# Design review: a minibinder against a DUF4258 domain-containing protein

The starting design is a 66-residue minibinder with three helices, and it rests against its target, a DUF4258 domain-containing protein, mainly through helices 1 and 3.

Target sequence: MSGKYDNLKIMKFKFPKNDDKYYWTNHVGRKMMFYGLSADRIKRVMRSPQRSENGIAEGTIAVMHPAGSKARPSEVWVMYQAPSKRGKGRKIVITAWRYPGISPVRDEIPIPADILEELKRDGIIK

Starting design: NPYEPSLKQTFKLMLGFFEGQFIRKSGLSKKRAKEIFKRIKKAAKKFANNEELQDRFFRQIESIIR

Here is the predicted structure of the unmutated complex.
């Protein structure tokens, strides 16, 4: 009787298959389930991004498509490792997320006091 | 798996992304924004191996960056 997360729910989510163009990490698979992002959606963001951020780490790129509506705008982001040499090899799809993120219904998530004190000293928060 | 980044490596990459966002959005000089975010990254090291705490930390950072 273990209830657990229904086997049918697990079987409905299909982890994308690795191929010669894309390697899909377990981490991005978990984020795809959490944010409701399909492999086709993630591939579209990588193939024709509206915005790219390159200064994260060597070879690491974050790319974006707008999502949501004009009343509630949001963004879909995908972070991947580009092939190391001249386009050879696969893009490694590291993670994906929606921004702004999904707000939990529960209480505000506590920030450790030492972090809050540093942010206050540096003028980032009041 | 030789291509799977660890939780710690993934966290470091996401911190780099948020540093870039902070530099763009804070209104501070690039040098000052980097200096502040270096302190944020140092304080965040304790979350490096816990995915739930990483995600909660990023929600707080999003709120702070505005």
């Amino acid at each position: 009787m273990s209830g657990k997360y229904d086997n049918l729910k697990i079987m409905k989510f299909k982890f994308p298959k690795n191929d010669d163009k894309y390697y899909w990490t377990n981490h991005v698979g978990r984020k795809m389930m959490f944010y409701g992002l399909s492999a086709d959606r993630i591939k579209r963001v990588m193939r024709s991004p509206q915005r790219s951020e390159n200064g994260i780490a060597e070879g690491t790129i974050a790319v974006m498509h707008p999502a949501g509506s004009k009343a509630r705008p949001s963004e879909v982001w995908v972070m991947y490792q580009a092939p190391s040499k001249r386009g050879k090899g696969r893009k490694i799809v590291i993670t994906a997320w929606r921004y702004p993120g999904i707000s939990p219904v529960r209480d505000e998530i506590p920030i450790p006091a030492d972090i809050l004190e540093e942010l206050k000293r540096d003028g980032i928060i009041k | 798996n030789p291509y799977e980044p660890s939780l710690k490596q993934t966290f470091k990459l996401m911190l780099g992304f948020f540093e870039g966002q902070f530099i763009r959005k804070s209104g501070l000089s690039k040098k000052r924004a980097k200096e502040i975010f270096k302190r944020i990254k140092k304080a965040a090291k304790k979350f490096a191996n816990n995915e739930e705490l990483q995600d909660r930390f990023f929600r707080q950072i999003e709120s702070i960056i505005r």

The binder's N-terminal loop lies by target Tyr23, while helix 1 sets Leu13, Met14 and Phe17 against a largely hydrophobic sheet that includes target Ile94 and Trp97. Helix 3 pairs Glu51 and Asp55 with target Lys31 and also meets the target's C-terminal stretch, where Arg32 of binder helix 2 forms a salt bridge with target Asp122.

All structures and outcomes here come from computational prediction and assessment of the interface, not from measurement. Mutations always refer to the binder.

## 1. p.Tyr3Trp and p.Phe47Tyr

Set against the starting design, p.Tyr3Trp with p.Phe47Tyr is a predicted tie. Binder residue 3 leaves target Tyr23 and Ile92 for Gln81, and the new Tyr47 reaches target Ile109. Binder Asn1 also loses its hydrogen bond to target Tyr23, so gains and losses may cancel. The starting sequence remains the working design.

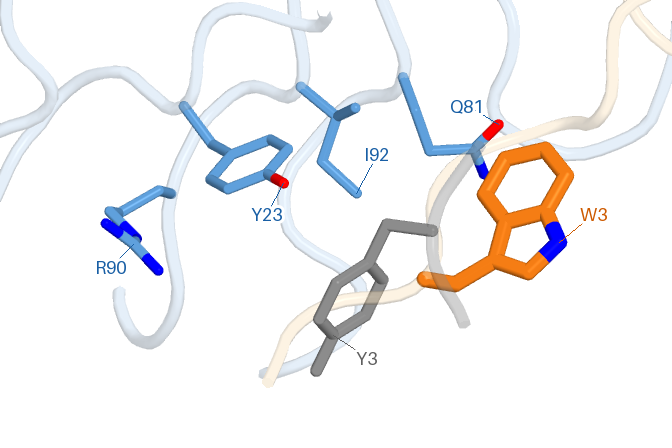
p.Tyr3Trp, with the old side chain in gray, the new one in orange, and target Tyr23, Gln81, Arg90 and Ile92 in blue. Only one of the repeated predictions is pictured each time, with dashes for its possible hydrogen bonds; some don't hold up in repeat predictions, and the text doesn't count them.

## 2. p.Ile61Leu and p.Glu62Gln

The prediction for p.Ile61Leu with p.Glu62Gln is affinity-enhancing. Binder Leu61 settles against target Ile111, where isoleucine has no lasting contact, perhaps because leucine branches farther from the backbone. Binder Gln62 stays on target Tyr99 and hydrogen-bonds to Trp97 in place of the Gly101 backbone. Either mutation could be responsible, and both enter the working design.

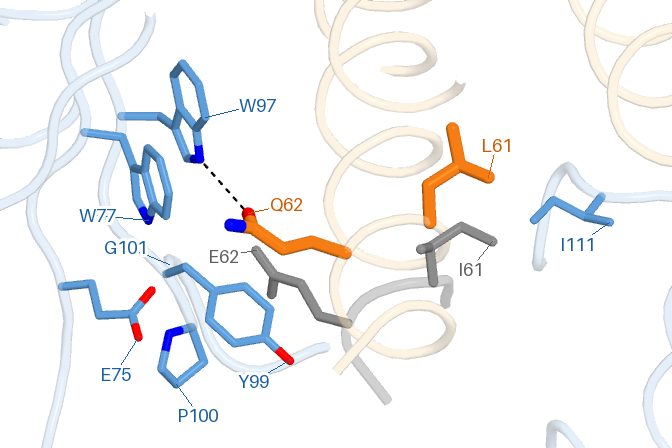
p.Ile61Leu and p.Glu62Gln near target Trp97, Tyr99, Gly101 and Ile111.

## 3. p.Arg39His and p.Leu61Ser

With p.Arg39His and p.Leu61Ser, the complex is predicted to form far less readily. The candidate cannot be placed reliably on the target, so only the old contacts offer clues. Binder Arg39 pairs with target Asp114 and Glu118, and binder Leu61 covers target Ile111. A short, mostly neutral histidine and a small polar serine probably fill neither role. Both are dropped.

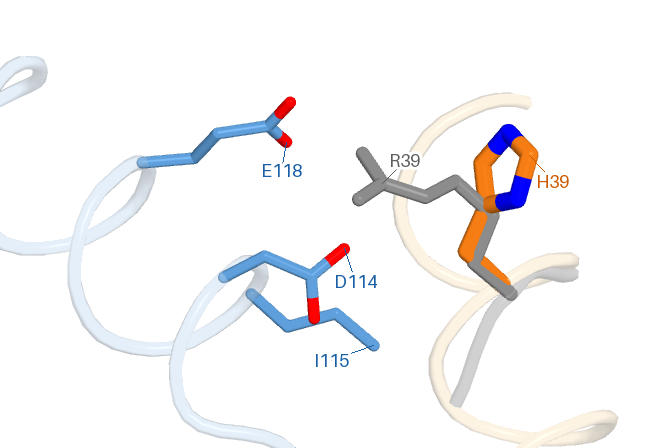
p.Arg39His, laid onto the working design's pose, beside target Asp114, Ile115 and Glu118.

## 4. p.Arg59Phe

p.Arg59Phe is expected to make a poorer binder than the working design. The ring lies against target Pro100 and Gly101 but cannot replace arginine's hydrogen bond to the backbone of target Ile102. This target loop seems to prefer a partner for its polar backbone groups, and Arg59 stays.

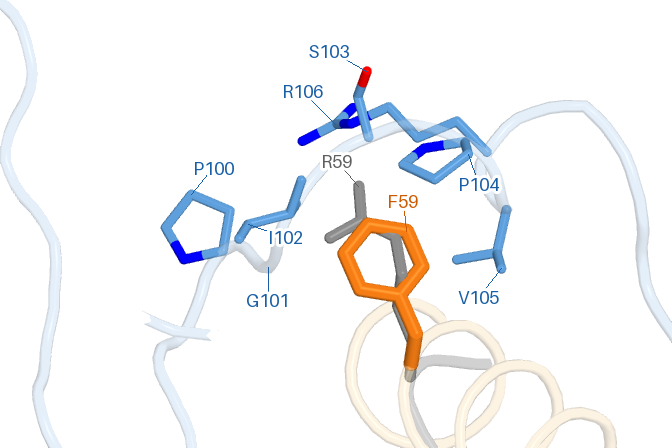
p.Arg59Phe along the target loop from Pro100 to Arg106.

## 5. p.Gln62Arg and p.Ser63Arg

If p.Gln62Arg and p.Ser63Arg are introduced, binding is predicted to weaken. Binder Arg62 still touches target Trp97 and Tyr99 but lacks the hydrogen bond, and binder Arg63 gives up serine's contact with Tyr99 without finding another. Binder Gln60 also loses its hydrogen bond to the backbone of target Ile111. Adjacent arginines may be hard to accommodate, and the pair is not kept.

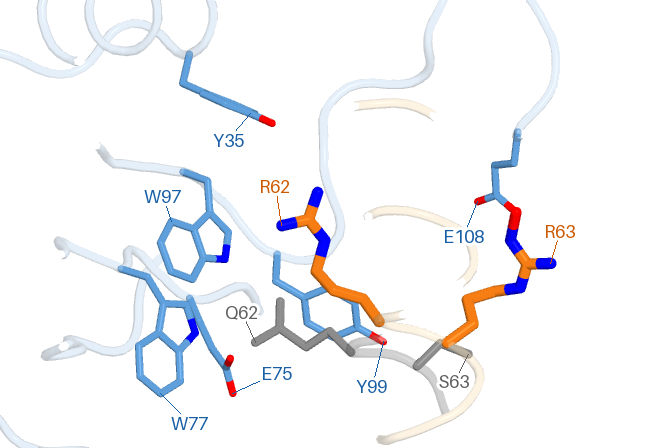
p.Gln62Arg and p.Ser63Arg near target Trp97, Tyr99 and Glu108.

## 6. p.Tyr3Phe and p.Arg32Glu

Against the working design, p.Tyr3Phe with p.Arg32Glu ties in computed binding. Binder Phe3 keeps the contacts with target Tyr23 and Ile92, suggesting that the hydroxyl is dispensable. Reversing the charge at binder position 32 removes salt bridges to target Glu118 and Asp122, which may contribute little if they are exposed to water. Neither mutation is adopted.

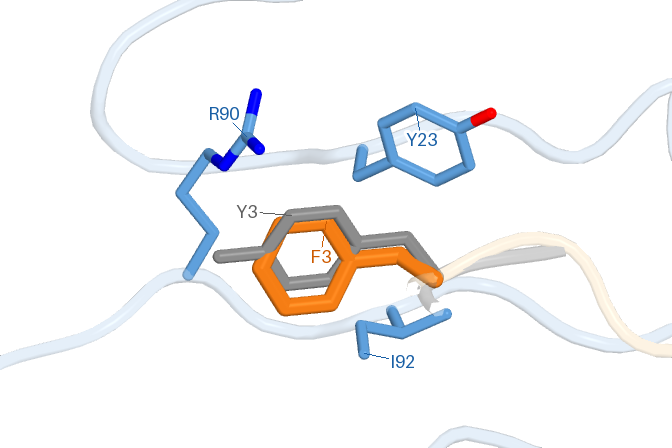
p.Tyr3Phe beside target Tyr23, Arg90 and Ile92.

## 7. p.Met14Phe and p.Glu51Trp

p.Met14Phe with p.Glu51Trp is modelled as strongly affinity-reducing. No dependable binding arrangement emerges. In the working design, flexible Met14 fits against target Met79, Thr95 and Trp97, and binder Glu51 pairs with target Arg30 and Lys31. A rigid ring may crowd the first site, while tryptophan removes the charge at the second. The effects cannot be separated, and both mutations are discarded.

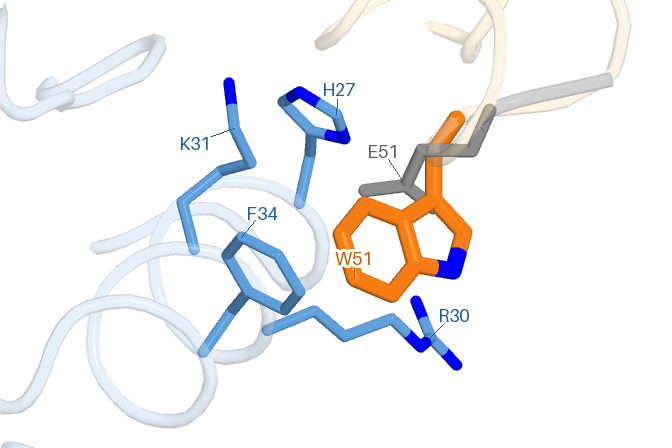
p.Glu51Trp with target His27, Arg30, Lys31 and Phe34.

## 8. p.Ile36Arg

With p.Ile36Arg, the complex is expected to form about as readily as before. Binder residue 36 exchanges hydrophobic contact with target Leu119 for a salt bridge to Asp122, while binder Arg32 loses its bridge to target Glu118. This looks like an even trade, and Ile36 stays.

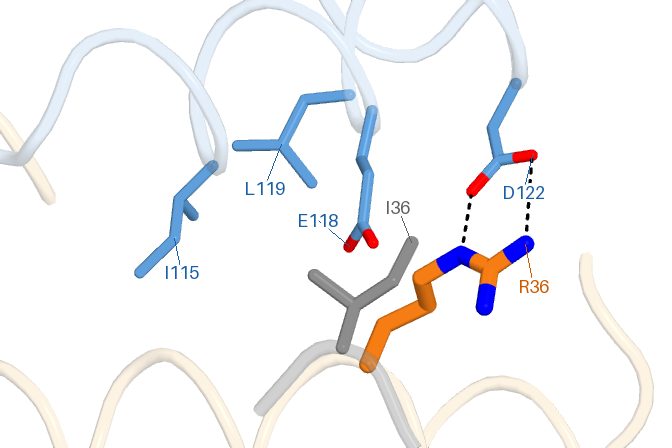
p.Ile36Arg facing target Ile115, Glu118, Leu119 and Asp122.

## 9. p.Thr10Ile and p.Gln62Glu

p.Thr10Ile and p.Gln62Glu give a binder predicted to be on par with the working design. Binder Ile10 retains target His27 but loses Thr95, and binder Glu62 returns its hydrogen bond from target Trp97 to the Gly101 backbone. This hints that Leu61 matters more than Gln62 in candidate 2, although the accompanying mutation prevents a clean test. The working design is unchanged.

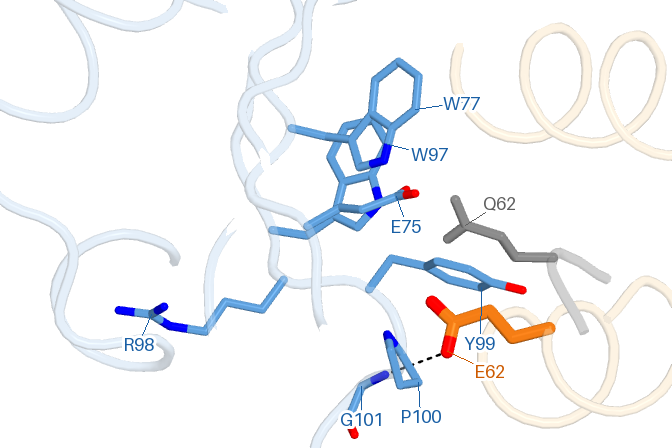
p.Gln62Glu near target Trp97, Tyr99 and Gly101.

## 10. p.Pro5Phe

Introducing p.Pro5Phe is predicted to improve binding. The proline only grazes target Thr25, whereas phenylalanine rests on target Ile92 and Ile94, and binder Glu4 gains contact with target Tyr23. The ring plausibly extends the hydrophobic patch that binder Leu13 already covers. Phe5 joins the working design.

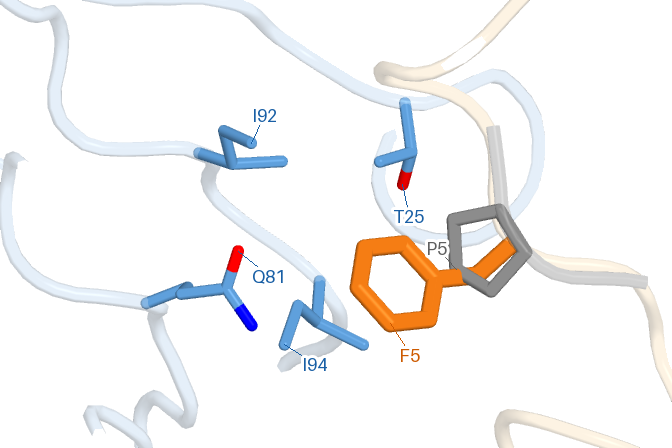
p.Pro5Phe beside target Thr25, Gln81, Ile92 and Ile94.

## 11. p.Leu7Tyr and p.Phe47Trp

When p.Leu7Tyr with p.Phe47Trp is compared with the working design, the predicted advantage goes to the working design. Binder Tyr7 makes fuller contact with target His27, and binder Trp47 stays on target Pro110. Binder Glu51 loses its packing against target Lys31, but the contacts do not clearly explain the decline. Neither mutation is kept.

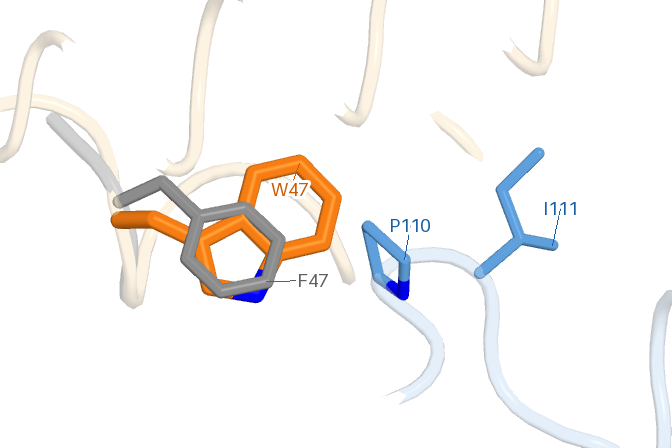
p.Phe47Trp next to target Pro110 and Ile111.

## 12. p.Leu28Met and p.Glu51Pro

The computed effect of p.Leu28Met with p.Glu51Pro is a large loss of affinity. Binder Met28 keeps target Ile124 but leaves Asp122. Binder Pro51 forfeits the salt bridges to target Arg30 and Lys31 and may also alter the backbone of helix 3. Position 51 is the likelier cause, though it is not tested alone. The candidate is set aside.

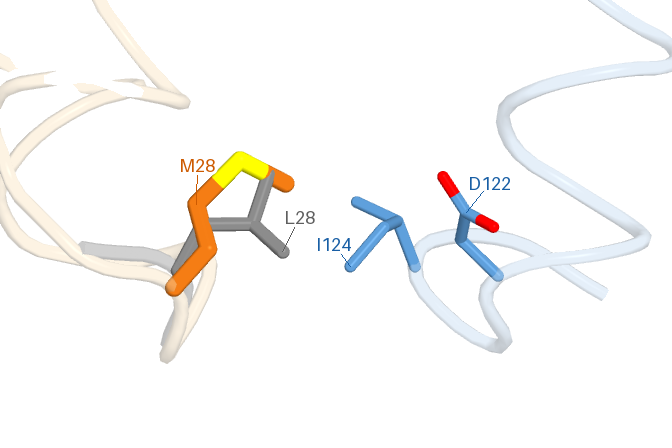
p.Leu28Met beside target Asp122 and Ile124.

## 13. p.Phe5Leu and p.Arg32Lys

After p.Phe5Leu and p.Arg32Lys, the modelled complex forms about as readily. Binder Leu5 loses target Ile92 but holds Ile94, and binder Lys32 preserves the salt bridges to target Glu118 and Asp122. Each mutation conserves hydrophobicity or charge, which probably explains the tie. The working design keeps Phe5 and Arg32.

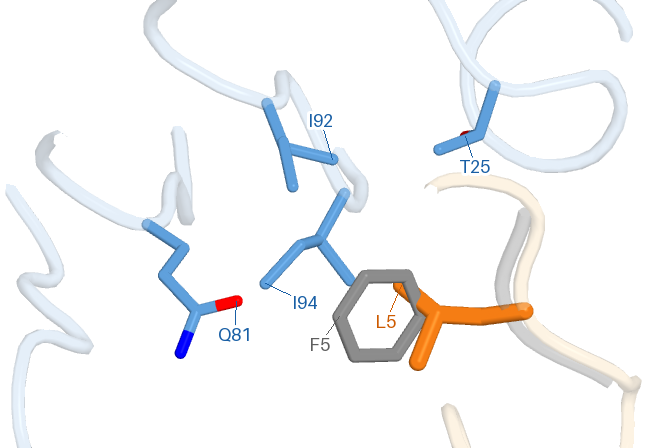
p.Phe5Leu among target Thr25, Gln81, Ile92 and Ile94.

## 14. p.Asp55Glu and p.Ser63Arg

p.Asp55Glu and p.Ser63Arg are expected to make a better binder than the working design. One methylene longer than aspartate, binder Glu55 keeps the salt bridge to target Lys31 and adds a hydrogen bond to Tyr35. Binder Arg63 leaves target Tyr99 to pair with Glu108. The same arginine finds no partner in candidate 5, so its value may depend on its neighbours, or the gain may come from Glu55. Both are carried forward.

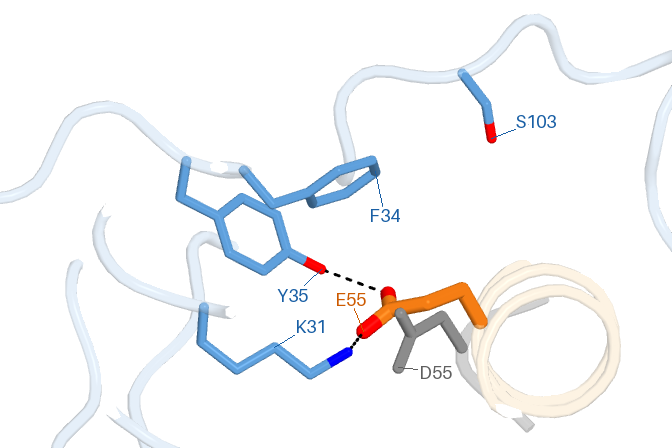
p.Asp55Glu with target Lys31, Phe34, Tyr35 and Ser103.

## 15. p.Arg56Leu and p.Ile64Lys

If p.Arg56Leu and p.Ile64Lys are introduced, predicted binding weakens sharply. Binder Arg56 lies along target Asp107 and Ile109, hydrogen-bonding to the backbone of each, whereas leucine merely brushes target Arg106. Binder Lys64 keeps target Ile125 but loses Ile111 and brings a charge to a nonpolar patch. Both could loosen the hold on this part of the target, and neither is adopted.

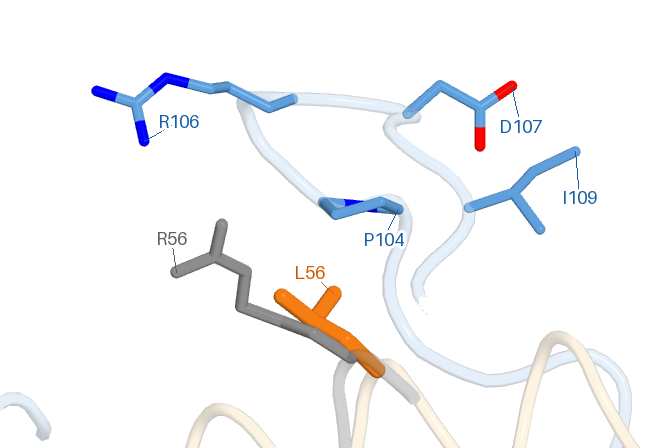
p.Arg56Leu beside target Pro104, Arg106, Asp107 and Ile109.

## 16. p.Leu61Ser and p.Arg63Glu

Against p.Leu61Ser with p.Arg63Glu, the working design holds a large predicted advantage and is retained. The candidate's placement is too uncertain to read contacts from. Serine presumably gives up the packing against target Ile111, and glutamate would put a like charge near target Glu108. Both candidates containing Ser61 fare very poorly, but each also carries another mutation.

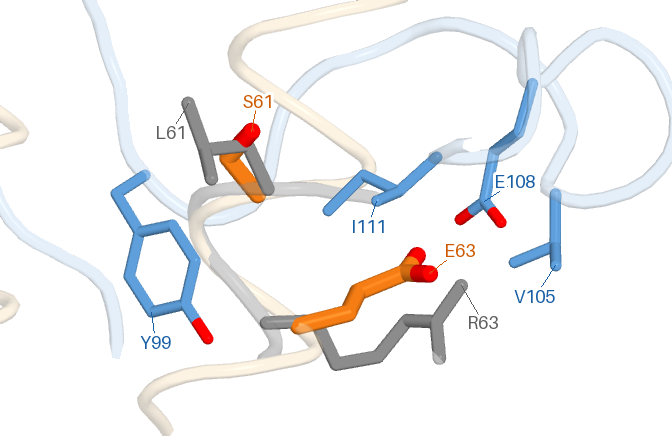
p.Leu61Ser and p.Arg63Glu, laid onto the working design's pose, near target Tyr99, Val105, Glu108 and Ile111.

## 17. p.Arg39Gly

p.Arg39Gly is predicted to be affinity-reducing. The salt bridges to target Asp114 and Glu118 disappear, and little contact with Ile115 remains. This single mutation suggests that those interactions matter, although glycine may also destabilize binder helix 2. Arg39 stays.

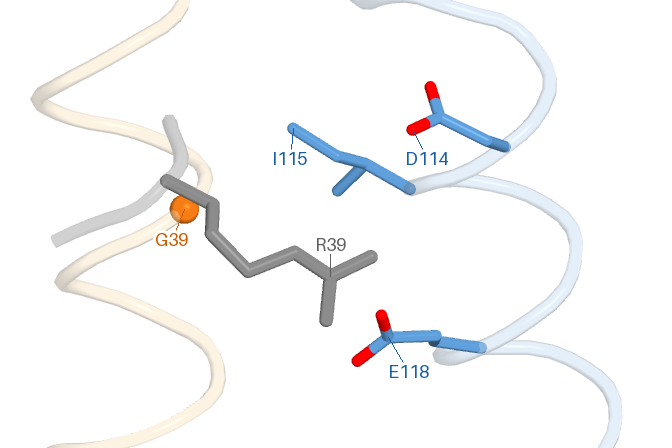
p.Arg39Gly facing target Asp114, Ile115 and Glu118.

## 18. p.Leu28Tyr and p.Arg66Leu

With p.Leu28Tyr and p.Arg66Leu, the complex is expected to form much less readily. Binder Tyr28 loses leucine's contacts with target Asp122 and Ile124, while binder residue 66 moves from target Tyr99 to Arg51, Glu53 and Trp77. The whole binder shifts, and its N-terminal loop loses target Thr25, Gly87 and Lys88. The rearrangement apparently costs more than the new contacts return, and neither mutation is kept.

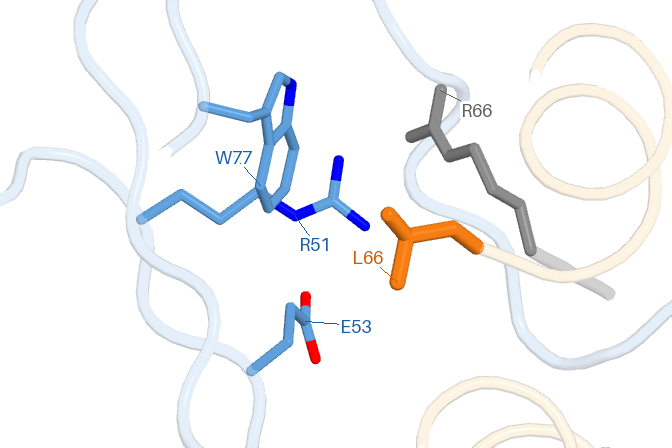
p.Arg66Leu, with the old binder laid onto the new pose, near target Arg51, Glu53 and Trp77.

## The final design and what the target wants

The best design is candidate 14, which carries p.Pro5Phe, p.Asp55Glu, p.Ile61Leu, p.Glu62Gln and p.Ser63Arg. It is predicted to bind far better than the starting design, and its interface is modelled with confidence.

Final design: NPYEFSLKQTFKLMLGFFEGQFIRKSGLSKKRAKEIFKRIKKAAKKFANNEELQERFFRQLQRIIR

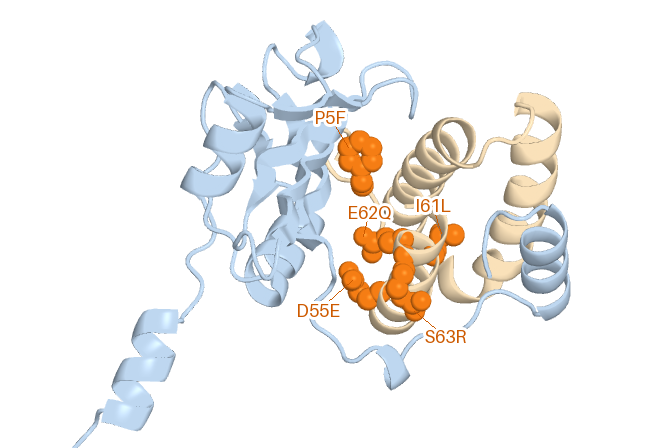
The final complex, with the target in pale blue, the binder in pale orange, and side chains that differ from the start as orange spheres.

The predictions favor hydrophobic cover on two target surfaces. On the sheet, binder Leu13, Met14 and Phe17 provide the central packing, though none is tested alone, and phenylalanine or leucine at binder position 5 extends it. Around target Ile111 and Ile125, the favored designs place binder Leu61 and Ile64.

Around these patches, the predictions favor complementary charges: acids at binder positions 51 and 55 for the basic patch at target Arg30 and Lys31, and arginine at 39 for target Asp114 and Glu118. Binder Arg56 and Arg59 hydrogen-bond to the target backbone between Gly101 and Ile109, while binder Arg63, introduced alongside Glu55, reaches target Glu108. Binder positions 3, 32 and 36 appear more forgiving, and 62 accepts glutamine or glutamate.

The most direct predicted warnings are against glycine at binder position 39 and phenylalanine at 59. Paired mutations, where blame is less certain, also argue against serine at 61, replacing Glu51 or Arg56, lysine at 64, arginines at both 62 and 63, and combining Tyr28 with Leu66.